Designing a minibinder against a PocR domain

The surface covered by the binder combined acidic loops with helices bearing exposed hydrophobic side chains and lysines. It belonged to a PocR domain-containing protein from Thermodesulfobacteriota. All structures and binding outcomes here were computed, and none was measured.

Target sequence: MELVDLCSLETWAALEKDIHDRSGLNPAVFNVDGIRVNPNPLWPNRLCPEIKANPKGQAFICATAHMNLANTARQQRQAVIEECDAGMVKLVVPIFFEGTFLGAAGGCGLLLGDGEVETFLVAKITEMPEEKIERLSEAIPSISEQKAQALADFIQERIEGIVANYKARH

Starting binder: KRRRKRRRKRRNKRRKKRKKKRRLRKRAIILLKKIIKLEEQLEQQDDDGGMPEEELEQSKEEFELYVELLKDLLELLKKQ

A model of the two together, with the target as the first chain:
């Protein structure tokens, strides 16, 4: 069973839109391989697109954060909210069907609470000048820990609804 | 009025420096925790392989990257 068997891509896209509208996060639904089911990011800042376009930034910041948080969420069977190595929030809610992990829904790209961009780490990993990173980091919005948790609860509830609808049809 | 503004500027500069140093120390602790977690994962490999080859190689690169980053960060803190 894969995510598209559970519901349509349009249903996942609706969840992604709701995540963004409620939070400002760059939303995503990822399969078990960490690949977005709808490859249409909604960047809330100027820094993350530059990191993701950088091969080392994609590999060692973005993909690493997703792999680590998705594995933790899978093992704990609950949402995980942490910071990536760039200092940006990563929110991951695992998707299960009858005990089988199918992927995760969530978002990234805001600062968590009083968090800050990790200019040092980004510079070392991507080889971007710190001055450029600081410029790209201007005016990045934040999300409170309470709002991030409320969003995780919303996502979990939506996933449970999607699963329930599938079971009612099959 | 001029003395107050100058004293206020000096206090703000010292506060920014303390905040930066605290942030760097906090990041060093986070890097160390990541290194320990990766070392534990890599140590659990056996000869028949616990991870796929590609994932194992990526974990080794990540470990070496974090060690290098921590070394550089500690040297930066030493200069502060």
């Amino acid at each position: 069973m894969e995510l598209v068997d559970l519901c349509s891509l349009e249903t996942w896209a609706a969840l992604e839109k709701d995540i963004h509208d409620r939070s400002g996060l760059n939303p995503a639904v990822f399969n078990v391989d960490g690949i977005r089911v709808n490859p249409n990011p909604l960047w809330p800042n100027r820094l993350c697109p530059e990191i993701k376009a950088n091969p080392k930034g994609q590999a060692f910041i973005c993909a690493t954060a997703h792999m680590n948080l998705a594995n933790t969420a899978r093992q704990q069977r609950q949402a995980v909210i942490e910071e990536c190595d760039a200092g940006m929030v990563k929110l991951v809610v695992p998707i299960f069907f009858e005990g089988t992990f199918l992927g995760a829904a969530g978002g990234c790209g805001l600062l968590l609470g009083d968090g800050e961009v990790e200019t040092f780490l980004v510079a070392k990993i991507t080889e971007m000048p710190e001055e450029k990173i600081e410029r790209l980091s201007e005016a990045i919005p934040s999300i409170s820990e309470q709002k991030a948790q409320a969003l995780a609860d919303f996502i979990q509830e939506r996933i449970e609804g999607i699963v329930a609808n599938y079971k009612a049809r099959h | 009025k001029r003395r107050r503004k100058r004293r206020r500027k000096r206090r703000n500069k010292r506060r920014k420096k303390r905040k930066k140093k605290r942030r760097l120390r906090k990041r060093a602790i986070i890097l160390l925790k990541k290194i320990i977690k990766l070392e534990e994962q890599l140590e659990q490999q056996d000869d028949d392989g616990g991870m796929p080859e590609e994932e194992l190689e990526q974990s080794k690169e990540e470990f070496e990257l974090y060690v290098e980053l921590l070394k550089d960060l500690l040297e930066l803190l030493k200069k502060q």

The 80-residue binder faced the target's Asp85, Glu116 and Glu118 with its basic first helix, while its second helix lay along the target's Phe60, Phe120, Leu121, Lys124 and Ile125. Each step mutated the current lead, initially this starting binder, and was compared with it.

1. The binder's lysine 16 was changed to arginine and arginine 27 to tryptophan. Lys16 had no regular partner, while Arg27 formed a salt bridge with the target's Glu118 and touched Leu121. Predicted affinity fell, and the lead was kept. The variant could not be placed reliably, so contacts offered no explanation.

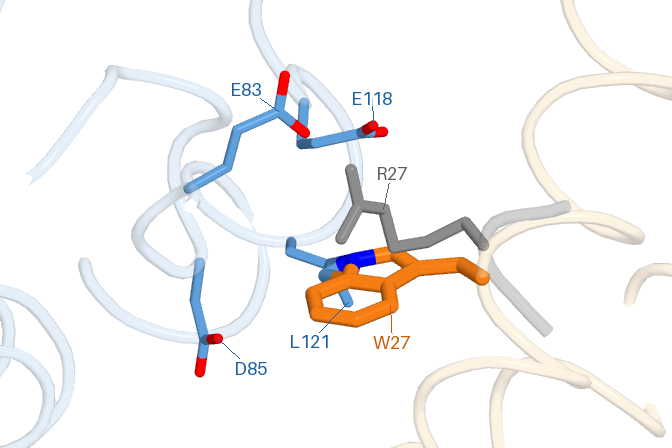
Arginine 27 to tryptophan near the target's Asp85, Glu118 and Leu121, with the old side chain gray, the new one orange and target residues blue. The close-ups each come from a single predicted structure, whose polar contacts are dashed; the text goes by what most predictions agree on, which may be fewer bonds.

2. Next came glutamate 62 to glutamine and leucine 65 to glutamine. Glu62 had grazed the target's Phe60, Thr64 and Asn68, and Leu65 had rested on Phe60. The pair was predicted to be harmless but no improvement, and was not adopted. Gln62 settled against the target's Thr64 while Gln65 only brushed Phe60 and Ile125, so gain and loss may have cancelled.

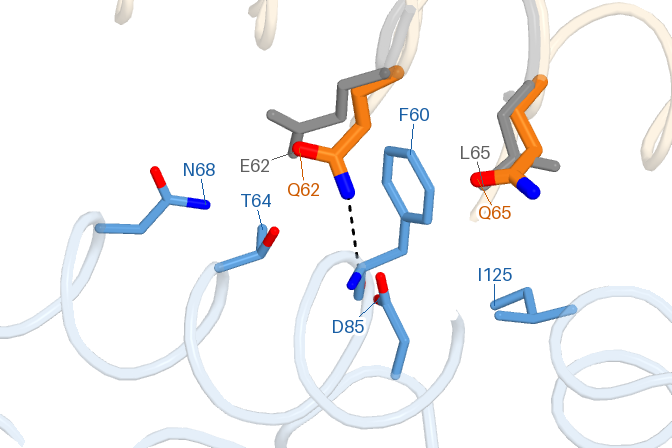
Glutamate 62 and leucine 65, each changed to glutamine, near the target's Phe60, Thr64 and Ile125.

3. Glutamate 61 to tyrosine replaced a side chain lying against the target's Phe60. This was predicted to be harmful and was dropped. No dependable complex emerged, leaving it unclear why an aromatic neighbor for that ring did not help.

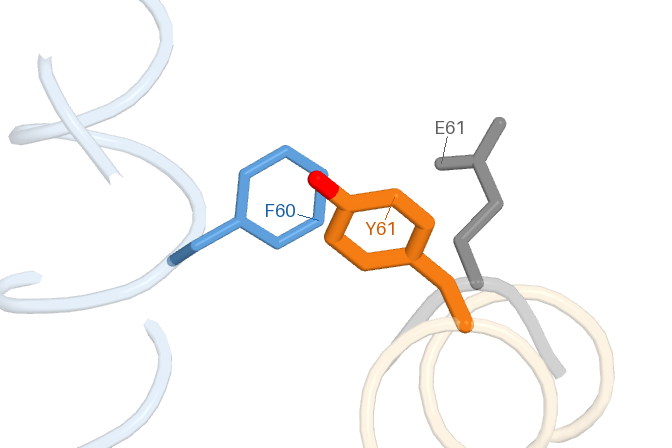
Glutamate 61 to tyrosine beside the target's Phe60.

4. Tyrosine 66 to phenylalanine removed a hydroxyl that hydrogen-bonded to the target's Asp85. Modelled affinity fell, so tyrosine stayed. The binding mode became uncertain, but since only the hydroxyl differed, that polar group probably mattered.

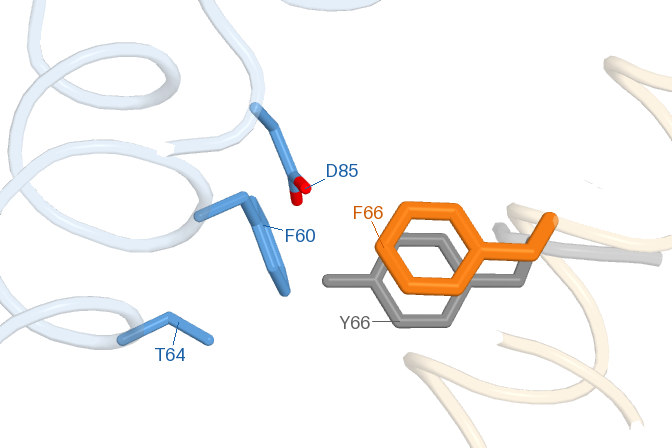
Tyrosine 66 to phenylalanine near the target's Phe60, Thr64 and Asp85.

5. Lysine 34 to aspartate reversed a charge that had paired with the target's Asp85. The prediction was for weaker binding, and the lead stood. No clear arrangement was found; in this sequence, the binder may have depended on that salt bridge.

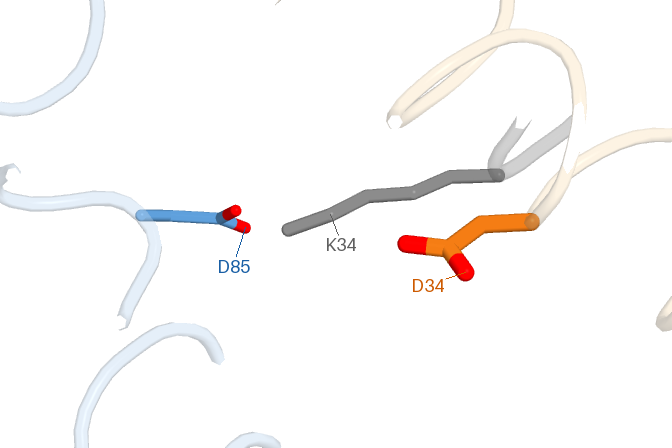
Lysine 34 to aspartate beside the target's Asp85.

6. This step combined glutamine 58 to leucine, glutamate 62 to glutamine and aspartate 72 to glutamate. Gln58 and Glu62 had only skimmed the area around the target's Thr64, while Asp72 paired with its Lys124. Predicted affinity rose, and all three entered the current lead. The binder shifted: Leu58 met the target's Phe60 and Met67, Gln62 met Thr64, and Glu72 kept the salt bridge. The binder's Lys37 also reached the target's Glu82. Added hydrophobic burial may have helped, though no mutation was isolated.

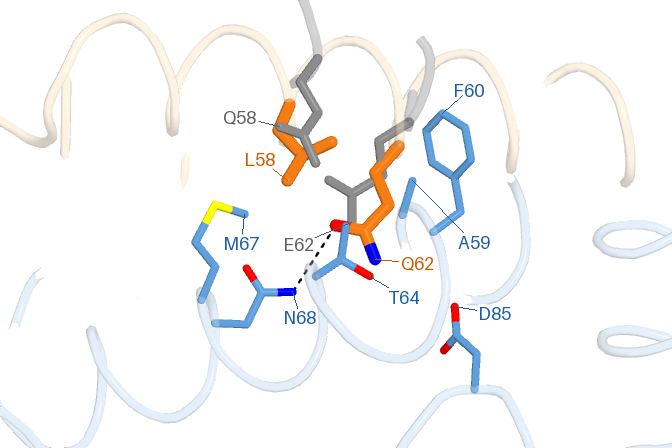
Glutamate 62 to glutamine and glutamine 58 to leucine near the target's Phe60, Thr64 and Met67.

7. Glutamine 45 to phenylalanine, glutamate 61 to aspartate and leucine 73 to phenylalanine came together. Gln45, in a loop, had hardly reached the target's Gln75; Glu61 lay on the target's Phe60 and Leu73 on its Phe120. The set was predicted to be very harmful and was discarded. Without a trustworthy complex, the cause stayed unknown.

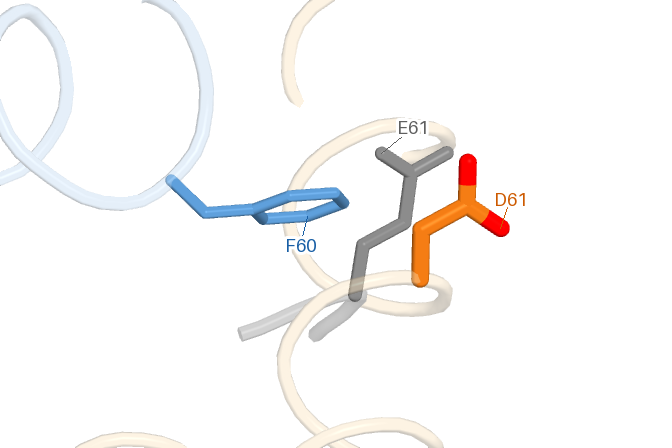
Glutamate 61 to aspartate beside the target's Phe60.

8. The mutations were leucine 31 to glutamine, lysine 34 to arginine and leucine 65 to isoleucine. On the target, Leu31 had covered Phe120 and Leu121, Lys34 had engaged Asp85 and Leu121, and Leu65 had touched Phe60 and Ile125. Computed affinity fell, leaving the lead unchanged. In a shifted complex, Gln31 and Arg34 both bonded to the target's Asp85, and Ile65 retained only Phe60. The polar bonds apparently did not repay the lost hydrophobic contact.

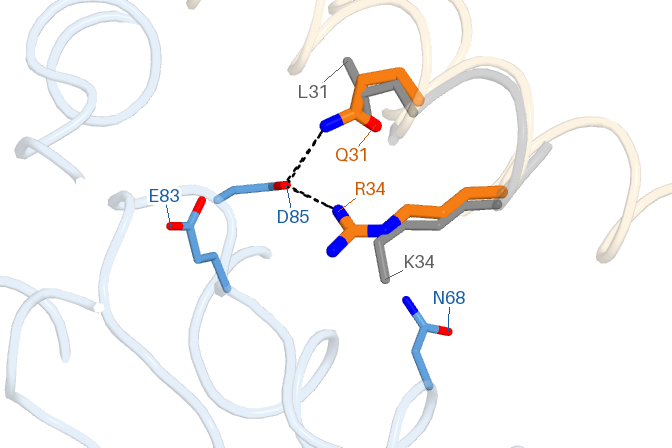
Lysine 34 to arginine and leucine 31 to glutamine near the target's Glu83 and Asp85, with the old binder overlaid on the new pose.

9. Isoleucine 30 to methionine, leucine 58 to glycine, leucine 65 to glutamate and tyrosine 66 to phenylalanine were combined. Ile30 had brushed the target's Glu118, both leucines lay on its Phe60, and Tyr66 bonded to its Asp85. Predicted affinity fell sharply, and none was kept. The placement was unreliable, but uncovering the target's Phe60 and again removing the hydroxyl were plausible causes.

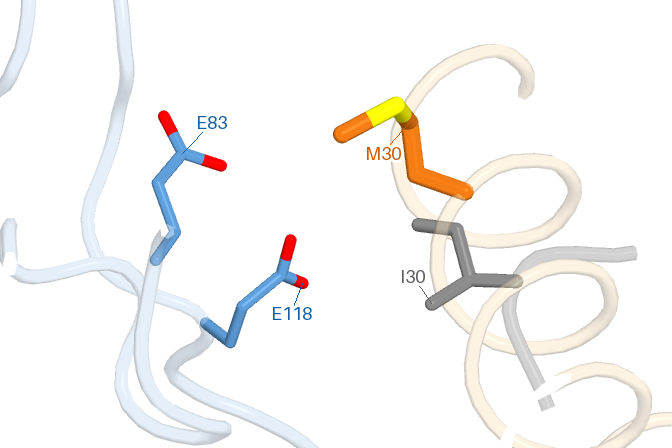
Isoleucine 30 to methionine near the target's Glu83 and Glu118.

10. Lysine 37 to asparagine altered the partner of the target's Glu82. It was predicted to be harmful, so lysine remained. The shorter, neutral Asn37 found no lasting contact, and the binder moved, taking its Arg27 off the target's Phe120. New salt bridges from the binder's Arg23 seemingly could not compensate.

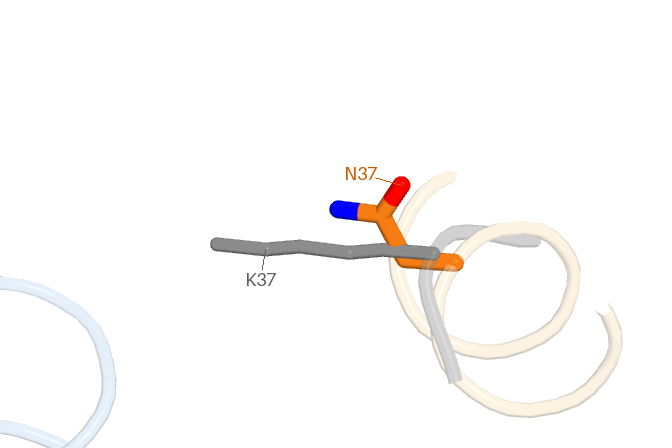
Lysine 37 to asparagine, with the old binder overlaid on the new pose and no target residue close enough to draw.

11. This step made lysine 37 to serine, glutamate 55 to lysine, leucine 58 to tyrosine and glutamate 61 to glutamine. On the target, Lys37 had engaged Glu82, Glu55 had met Met67 and Asn71, and Leu58 and Glu61 had flanked Phe60. Expected affinity fell, and the lead held. Tyr58 added hydrogen bonds to the target's Thr64 and Ala59 backbone, and Gln61 stayed on Phe60. Ser37 and Lys55 lost their partners, which perhaps outweighed that gain.

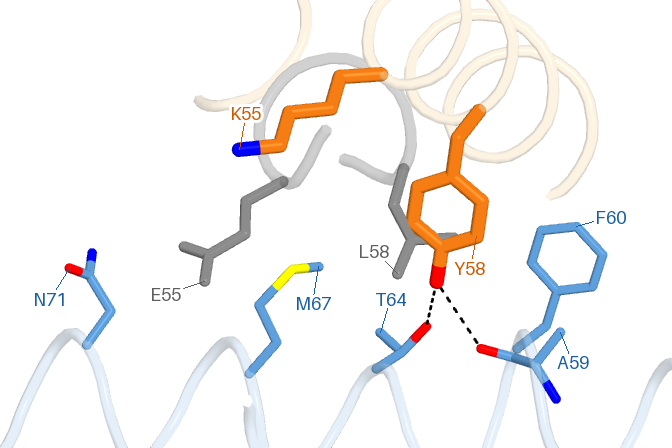
Leucine 58 to tyrosine and glutamate 55 to lysine near the target's Ala59, Phe60, Thr64, Met67 and Asn71.

12. Lysine 16 to arginine was paired with lysine 34 to aspartate. Lys16 had no consistent contact, and Lys34 had engaged the target's Asp85 and Leu121. The pair was predicted to be helpful and was carried forward. Arg16 remained unengaged and Asp34 sat near the like-charged Asp85 of the target, so local contacts did not explain the gain. The binder had shifted, however, bringing its Lys19 to the target's Glu116 and its Lys26 to Glu83 and Glu118. Those salt bridges may explain the contrast with step 5.

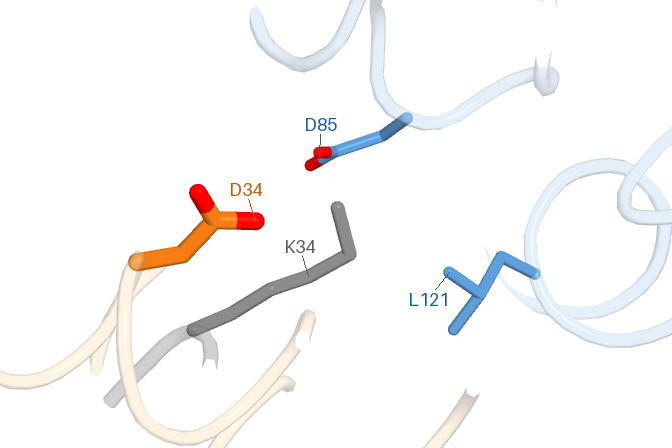
Lysine 34 to aspartate near the target's Asp85 and Leu121.

13. Arginine 23 to glutamate, leucine 58 to glutamate and glutamate 72 to methionine followed. The old residues had met the target's Glu116, Phe60 and Lys124, respectively. Modelled affinity fell steeply, and the set was rejected. No convincing complex formed; losing salt bridges while placing a charge beside an aromatic ring probably contributed.

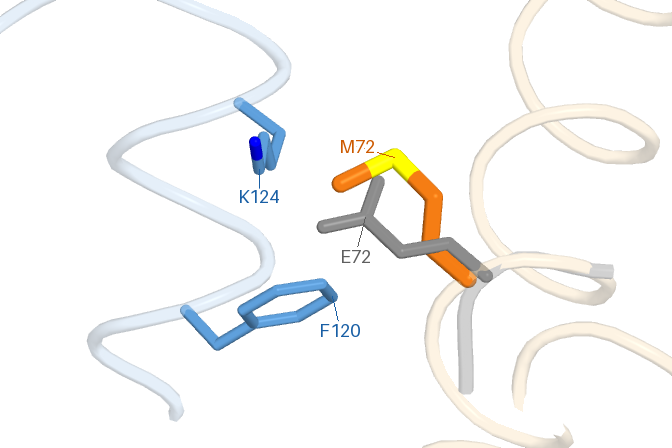
Glutamate 72 to methionine near the target's Phe120 and Lys124, with the variant overlaid on the earlier pose.

14. Tyrosine 66 to lysine replaced a residue that bonded to the target's Asp85 and leaned on its Ile125. This was predicted to be strongly harmful, and tyrosine was retained. Lys66 did form a salt bridge with Asp85, but the Ile125 contact vanished and the binder moved. Together with step 4, this suggested that both ring and hydroxyl were useful.

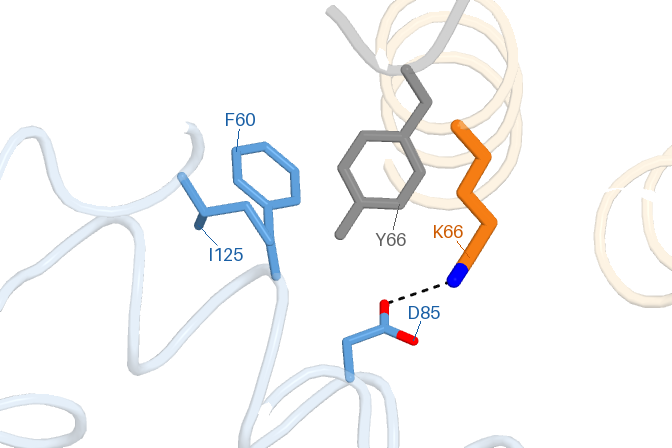
Tyrosine 66 to lysine near the target's Phe60, Asp85 and Ile125.

15. The mutations were leucine 31 to glutamine, lysine 37 to serine, glutamate 61 to proline and leucine 73 to lysine. On the target, Leu31 had touched Leu121, Lys37 had grazed Asn68, Glu61 had met Lys56 and Phe60, and Leu73 had covered Phe120. A large fall in predicted affinity left the lead in place. The geometry was unresolved, though proline could have disrupted the second helix, and polar replacements for leucine would suit a hydrophobic patch poorly.

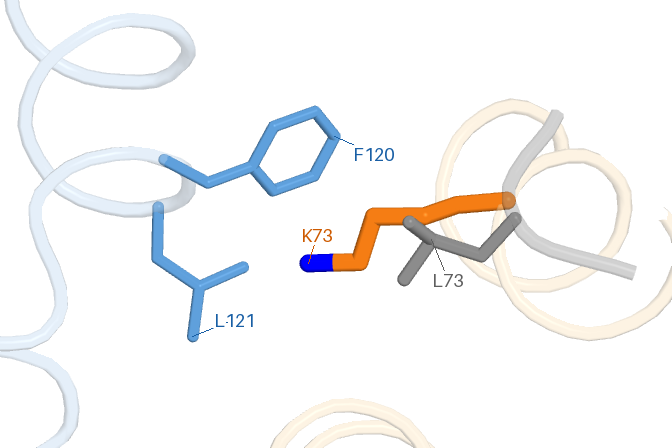
Leucine 73 to lysine near the target's Phe120 and Leu121, with the variant overlaid on the earlier pose.

16. Arginine 27 to tryptophan was tried alone. Arg27 had paired with the target's Glu118 and rested on its Phe120. Predicted affinity rose, making this the current lead. Trp27 hydrogen-bonded to the target's Glu118 and spread across Phe120 and Leu121, while the binder's Arg23 took up a salt bridge with Glu118. The indole likely suited this boundary between polar and hydrophobic surface. Both mutations from step 1 were now present, so their effect seemed to depend on the surrounding sequence.

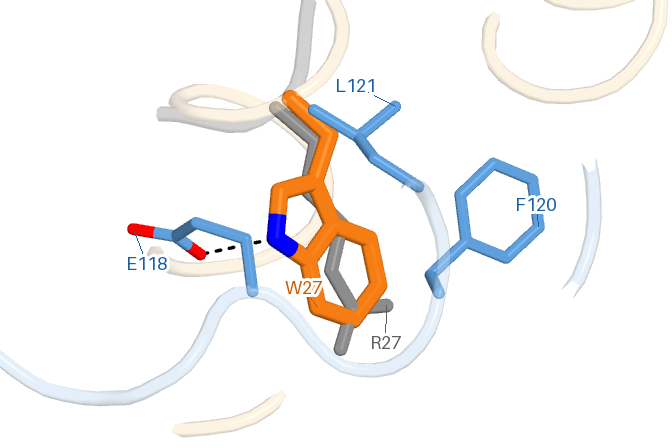
Arginine 27 to tryptophan near the target's Glu118, Phe120 and Leu121.

17. Isoleucine 30 to lysine, leucine 31 to tyrosine, glutamate 39 to lysine and leucine 69 to isoleucine were combined. On the target, Ile30 had touched Asp85 and Leu121, Leu31 had touched Leu121, and Leu69 had touched Lys124; Glu39 had no partner. The set was predicted to be helpful and was adopted. After a shift, Lys30 paired with the target's Asp85, Tyr31 hydrogen-bonded to it while still covering Leu121, and Ile69 added Ile125. Lys39 stayed free. Satisfying the aspartate without surrendering hydrophobic cover may have helped, although individual contributions were not separated.

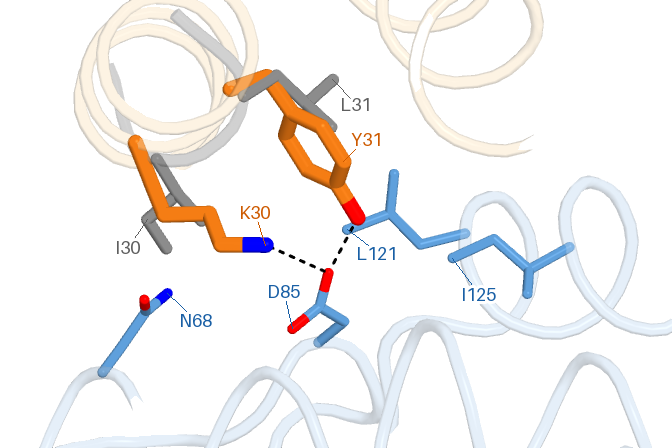
Isoleucine 30 to lysine and leucine 31 to tyrosine near the target's Asp85 and Leu121, with the old binder overlaid on the new pose.

The best design carried the mutations from steps 6, 12, 16 and 17. Its interface was modelled with confidence, and it was predicted to bind far better than the starting binder.

Final binder: KRRRKRRRKRRNKRRRKRKKKRRLRKWAIKYLKDIIKLKEQLEQQDDDGGMPEEELELSKEQFELYVEILKELLELLKKQ

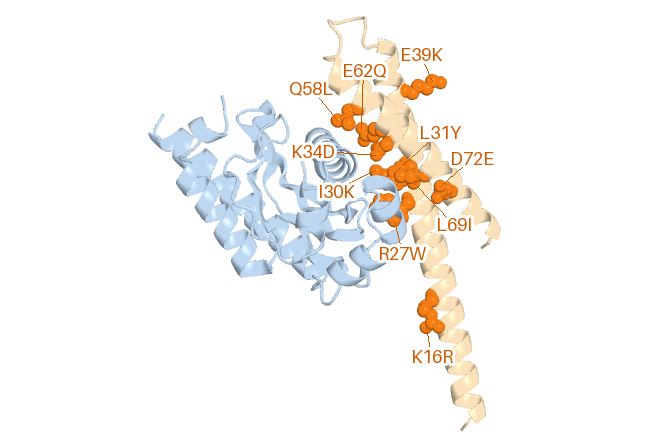
The whole final complex, with the target pale blue, the binder pale orange and side chains that differ from the start as orange spheres.

On the first helix, the predictions favored basic residues at binder positions 19, 23, 26 and 30, facing the target's Asp114, Glu116, Glu118, Glu83 and Asp85. They also favored aromatics able to hydrogen-bond, Trp27 and Tyr31, where that acidic surface met the target's Leu121. The binder's Asp34 and Lys37 supplied hydrogen bonds to the target's Asn68.

On the second helix, they favored Leu58, Gln62, Leu65 and Tyr66 around the target's Phe60, with Tyr66 finally bonding to its backbone. Aliphatic residues at binder positions 69 and 73 covered the target's Ile125 and Phe120, and glutamates at 68 and 72 paired with its Lys124.

The predictions argued against replacing the binder's Tyr66, shortening its Lys37, or putting tyrosine in place of its Glu61. Combinations that placed charges on the hydrophobic patches, or glycine or proline in the second helix, also fared poorly. Preferences at binder positions 27 and 34 depended on context, so a mutation rejected on one lead could merit another try on the next.